# Fitting a helical minibinder to an ANTAR domain-containing protein

A histidine sits among nonpolar helical side chains at this site on the target, an ANTAR domain-containing protein from Actinomycetes. A 72-residue minibinder lays two helices against it. All structures and changes in binding here come from computation, not experiment.

Target sequence: MLIPRRDAVALRFAELLRDLERSQPSDTETALRELTSNAAAALPGAVSASITVATREGEVKSVAATDSVADKIDDIQRRTKQGPCLEAAWEQHTMRIRNIETEQRWPVFCQETQQNTDIRSSLAFQLFRNRDAMGALNFYSDVADAFDDDAVELGLILATHTAVAWNLLVRDEQFRSALASRDLIGQAKGILMERFGVDAAGAFGLLRRLSQESNTPLVDLAEQVIESRPEETPPT

Starting binder: MSKKEKKEMLKGFKKFIKFLLKLTKKLLKIYIKEAEESDDPDEIEDAILRIRFIIWWRPTLKKILKKVEKEL

Each trial edits the current lead, initially the starting binder. Edited residues always belong to the binder.

## The second helix's margins

Trial 1. Neither Ile48 nor Lys63 steadily contacts the target. What happens to binding with valine in place of Ile48 and tyrosine in place of Lys63?

Result: It likely stays put. Val48 only grazes target Asp199 and Tyr63 finds no lasting partner. Neither is kept.

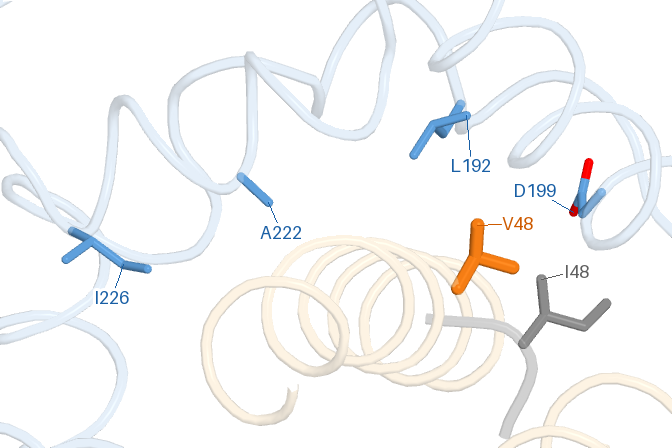
Valine in place of Ile48 near target Asp199, with the old side chain gray, the new orange and target residues blue. The close-ups each come from a single predicted structure, whose polar contacts are dashed; the description keeps to bonds found in a majority of the models.

## Aromatic contacts and the arginine edge

Trial 2. Phe19 rests against target Glu34, Leu35 and Asn38. With glutamine in its place, is binding tightened or loosened?

Result: Loosened, the prediction says, so Phe19 stays. Gln19 hydrogen-bonds to target Glu34 but loses Asn38. Its polar amide may be a poor neighbor for target Leu35.

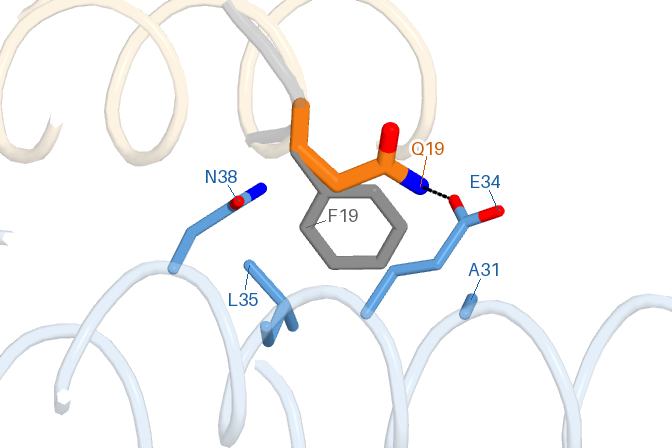
Glutamine in place of Phe19, beside target Glu34, Leu35 and Asn38.

Trial 3. Phe13 covers target Leu154, Ile157 and Leu158, while Arg50 hydrogen-bonds to the target backbone at Asn167 and Leu168. Is there any binding benefit from tyrosine in place of Phe13 and glutamate in place of Arg50?

Result: None. The pair is a predicted liability and is dropped. Tyr13 loses target Leu154, and Glu50 trades the backbone bonds for a salt bridge to target Arg176. Either loss could be responsible.

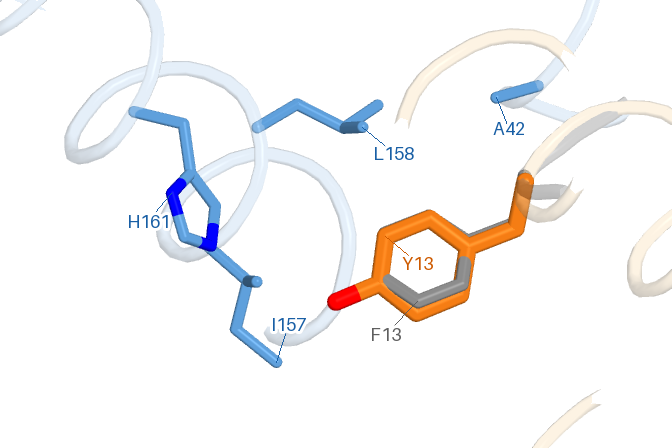
Tyrosine in place of Phe13, beside target Ile157 and Leu158.

Trial 4. Asp46 just brushes target Arg171. What happens to binding with tryptophan in its place?

Result: It is predicted to change little, and Asp46 stays. Trp46 spreads across target Arg171, Asp172, Glu173, Arg176 and Leu179. Losses elsewhere, including binder Arg50's bond to target Asn167, may cancel the gain.

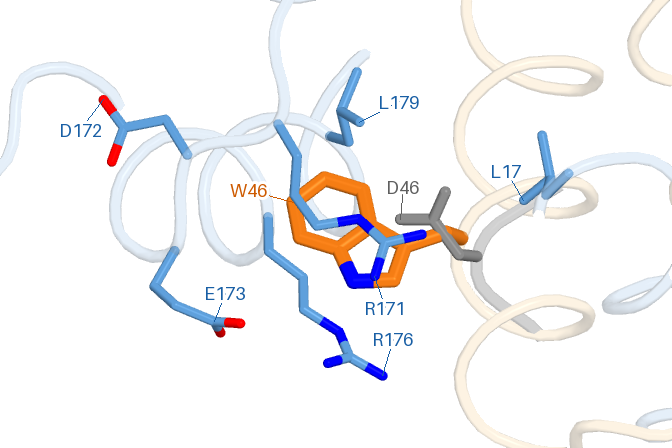
Tryptophan in place of Asp46, beside target Arg171, Arg176 and Leu179.

## Around the target's His161 and Leu168

Trial 5. Phe16 nestles among target Leu35, Asn38, Ala39, Leu158 and His161; Thr60 has no steady partner. With serine in place of Phe16 and methionine in place of Thr60, is binding tightened or loosened?

Result: Greatly loosened, by prediction, and both edits are dropped. The binder cannot be placed reliably, so its contacts are unknown. Small, polar serine plausibly leaves a nonpolar pocket unfilled.

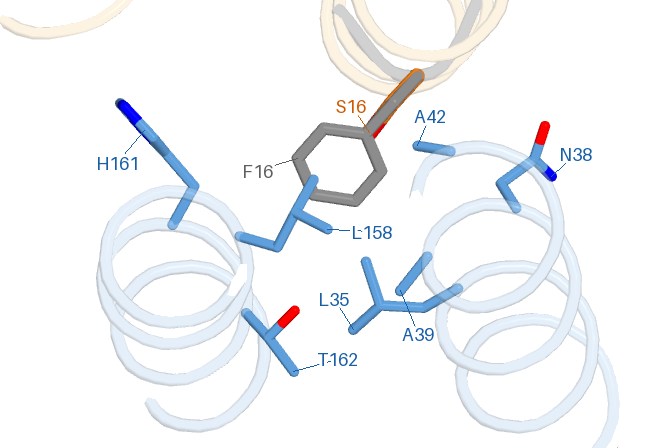
Serine in place of Phe16, with target Leu35, Leu158 and His161.

Trial 6. Phe16 fills that pocket, while Tyr31 meets target Arg171 and hydrogen-bonds to the backbone of target Leu168. Does binding benefit from alanine in place of Phe16 and leucine in place of Tyr31?

Result: No. The pair is a large predicted liability and is discarded. Again no reliable placement emerges. Lost pocket filling, the lost hydrogen bond or both could explain it.

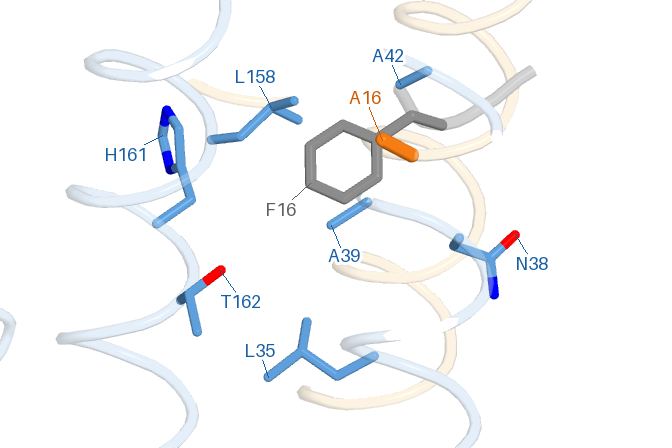
Alanine in place of Phe16, with target Leu35, Leu158 and His161.

Trial 7. Tyr31 holds that backbone bond, and Thr60 lacks a partner. What happens to binding with methionine in place of each?

Result: It likely stays put, and neither edit is kept. Met31 skims target Leu168; Met60 makes no steady contact. This tolerance points to removal of Phe16 as the probable cause of both preceding losses.

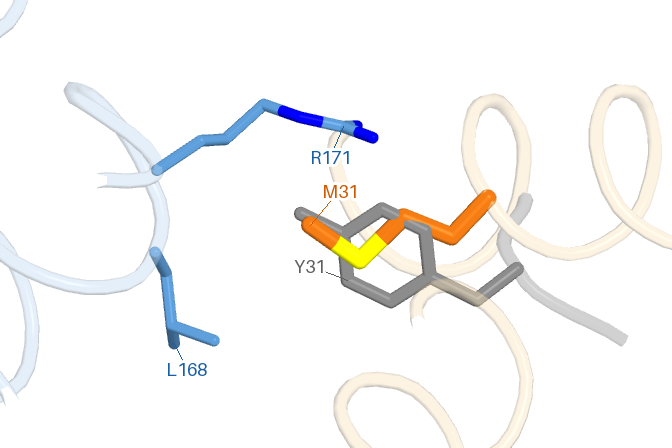
Methionine in place of Tyr31, near target Leu168 and Arg171.

Trial 8. Ile64 scarcely reaches target His161. With methionine in its place, is binding tightened or loosened?

Result: Tightened, as modelled, and Met64 joins the current lead. It lies against target His161, probably because its longer, unbranched chain reaches the ring more easily.

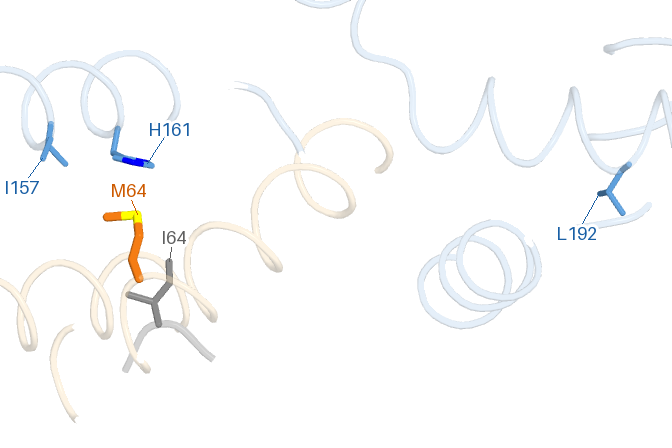
Methionine in place of Ile64, near target Ile157 and His161.

## Along the first helix

Trial 9. Met9 contacts target Pro44 and Leu154, and Leu23 contacts target Leu169. Is there any binding benefit from histidine in place of Met9 and isoleucine in place of Leu23?

Result: No predicted benefit or harm, so the current lead stands. His9 hydrogen-bonds to the backbone of target Ala41, while Ile23 makes only glancing contacts. A gain and a loss may be cancelling.

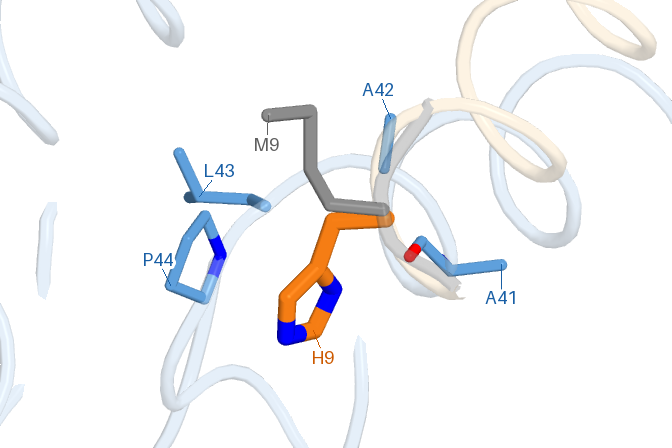
Histidine in place of Met9, beside target Ala41, Ala42 and Pro44.

Trial 10. Met9 lies on target Pro44 and Leu154, and Phe19 on target Glu34, Leu35 and Asn38. What happens to binding with aspartate in place of Met9 and methionine in place of Phe19?

Result: It likely falls sharply, and both are dropped. Asp9 loses target Leu154, and Met19 loses target Glu34. A charge against nonpolar surface may be costly, though the two effects cannot be separated.

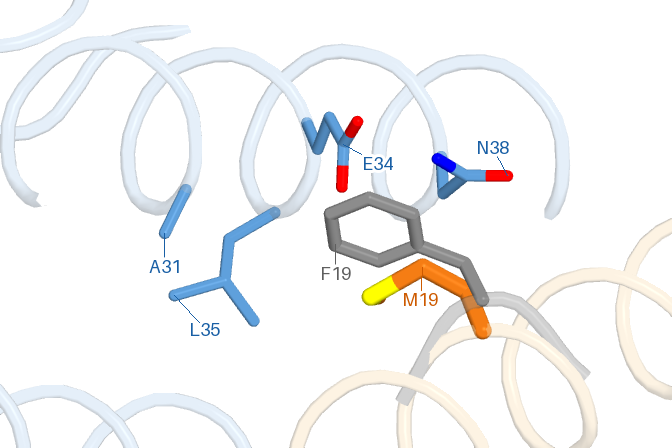
Methionine in place of Phe19, beside target Leu35 and Asn38.

Trial 11. Leu27 sits against target Leu168 and Leu169, and Glu36 shares a backbone hydrogen bond with target Arg208. With histidine in place of Leu27 and lysine in place of Glu36, is binding tightened or loosened?

Result: Loosened, as computed, so neither is kept. His27 hardly reaches the leucines, Lys36 has no steady partner, and binder Arg50 loses its bond to target Leu168. Any of these could contribute.

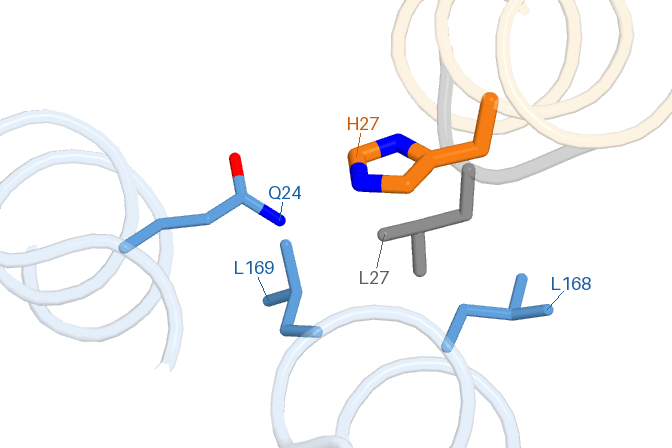
Histidine in place of Leu27, near target Leu168 and Leu169.

Trial 12. Leu23 touches target Leu169. Does binding benefit from isoleucine in its place, with no other edit?

Result: No, it is a predicted liability, and Leu23 stays. Ile23 still meets target Leu169, so the contacts offer no clear explanation. The comparison suggests that His9 offsets this cost in trial 9.

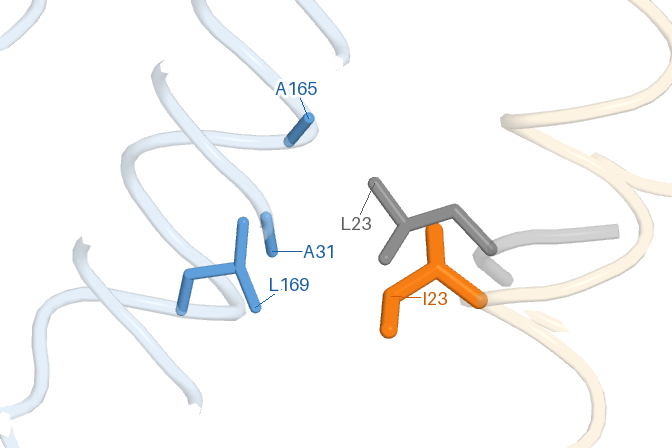
Isoleucine in place of Leu23, near target Ala31, Ala165 and Leu169.

## Across both helices

Trial 13. Phe13 covers target Leu154, Ile157 and Leu158, Leu27 meets target Leu168 and Leu169, and Arg50 bonds to the target backbone. What happens to binding with histidine in place of Phe13, phenylalanine in place of Leu27 and tyrosine in place of Arg50?

Result: It likely goes down, and all are dropped. Phe27 and Tyr50 reach new surface, but His13 loses target Leu158. The backbone bonds vanish, as does binder Trp57's hydrogen bond to target His161. Wider contact apparently cannot compensate.

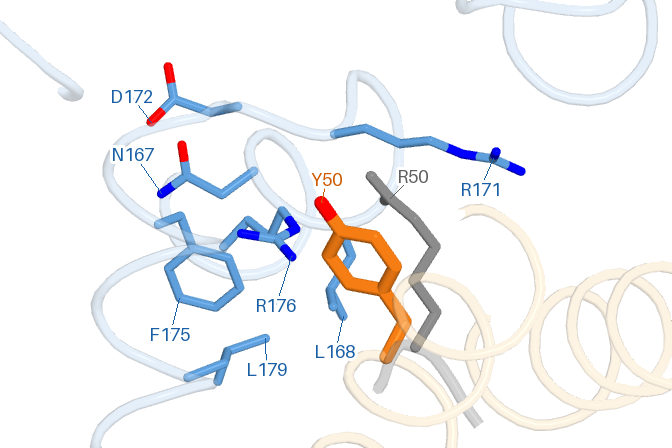
Tyrosine in place of Arg50, among target Leu168, Arg171, Phe175 and Arg176.

Trial 14. Met9 touches target Pro44 and Leu154, Phe19 touches target Glu34, Leu35 and Asn38, and Glu45 forms a salt bridge with target Arg176. With histidine in place of Met9, alanine in place of Phe19 and aspartate in place of Glu45, is binding tightened or loosened?

Result: Tightened, by prediction, and all three enter the current lead. His9 again bonds to target Ala41, Ala19 retains only target Glu34, and Asp45 loses the bridge. Binder Phe13 and Phe16 gain target Ala42 and Leu35, respectively. The new bond and a reseated first helix may both help, but no edit earns sole credit.

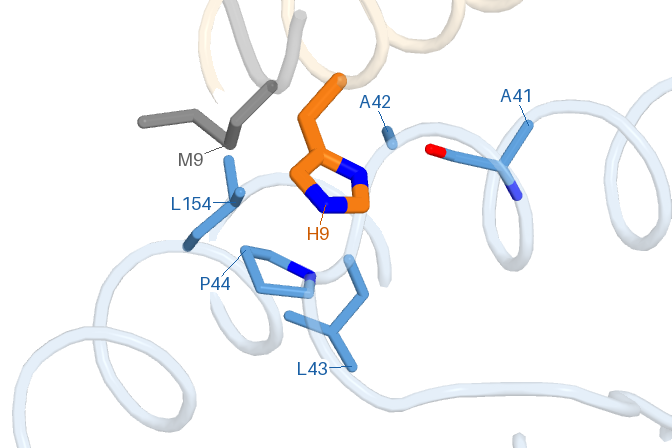
Histidine in place of Met9, with target Ala41, Pro44 and Leu154.

Trial 15. Leu23 meets target Leu169, and Phe53 meets target Val164, Leu168 and Asp183. Is there any binding benefit from isoleucine in place of Leu23 and leucine in place of Phe53?

Result: Yes, a predicted benefit, and both are carried forward. Ile23 adds target Ala31 and Leu35, while Leu53 exchanges target Asp183 for nonpolar Leu184. Since Ile23 alone fares worse in trial 12, the gain may come from Leu53 or from altered surroundings, such as the smaller Ala19.

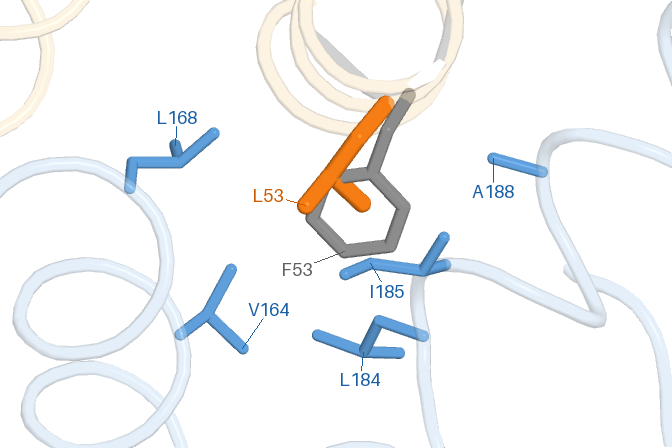
Leucine in place of Phe53, among target Val164, Leu168 and Leu184.

Trial 16. Ile54 leans on target Leu168. What happens to binding with phenylalanine in its place?

Result: It likely goes down, so Ile54 stays. Phe54 keeps that contact, but binder Arg50 loses its bond to target Asn167, perhaps because the bulkier ring displaces the helix.

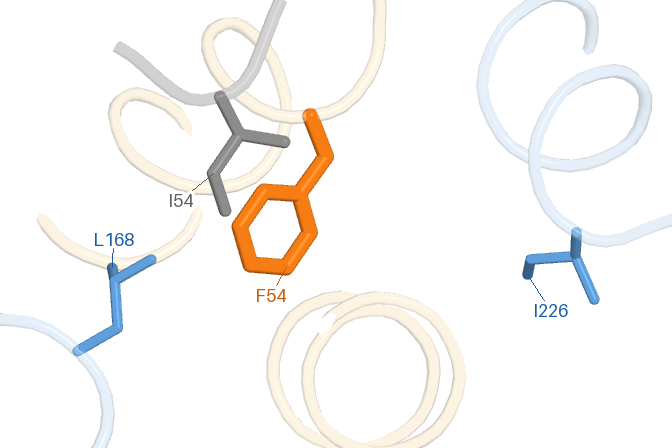
Phenylalanine in place of Ile54, near target Leu168 and Ile226.

## The whole interface

The best design comes from trial 15 and carries His9, Ala19, Ile23, Asp45, Leu53 and Met64. It is predicted to bind far better than the start, with a confidently modelled interface.

Final binder: MSKKEKKEHLKGFKKFIKALLKITKKLLKIYIKEAEESDDPDEIDDAILRIRLIIWWRPTLKKMLKKVEKEL

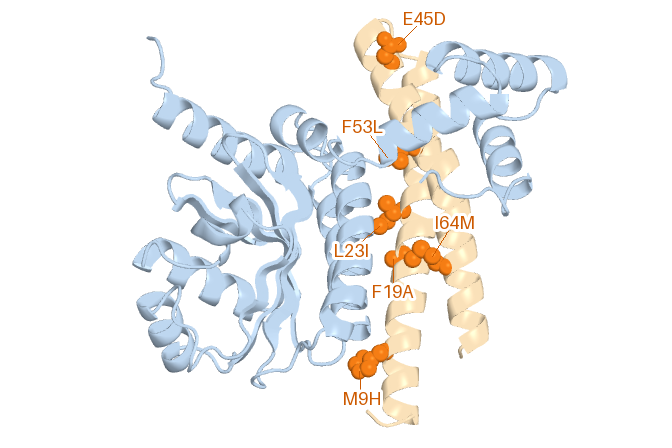
The final complex, target pale blue and binder pale orange, with side chains that differ from the start as orange spheres.

The predictions favor a nonpolar core: aromatic binder Phe16 between target Leu35 and His161, binder Phe13 over target Leu154 and Leu158, and binder Trp57 and flexible Met64 against target His161. Medium-sized aliphatic side chains at binder positions 23, 27, 53 and 54 suit the patch around target Leu168 and Leu169. At the edges, the predictions favor hydrogen-bond donors that reach the target backbone, as binder His9 and Arg50 do, while position 19 can be small.

They argue most strongly against shrinking Phe16, and also against glutamine at binder position 19 and phenylalanine at 54. Acids at 9 or 50 and more polar rings at 13 or 27 look unfavorable too, though that evidence comes only from combined edits.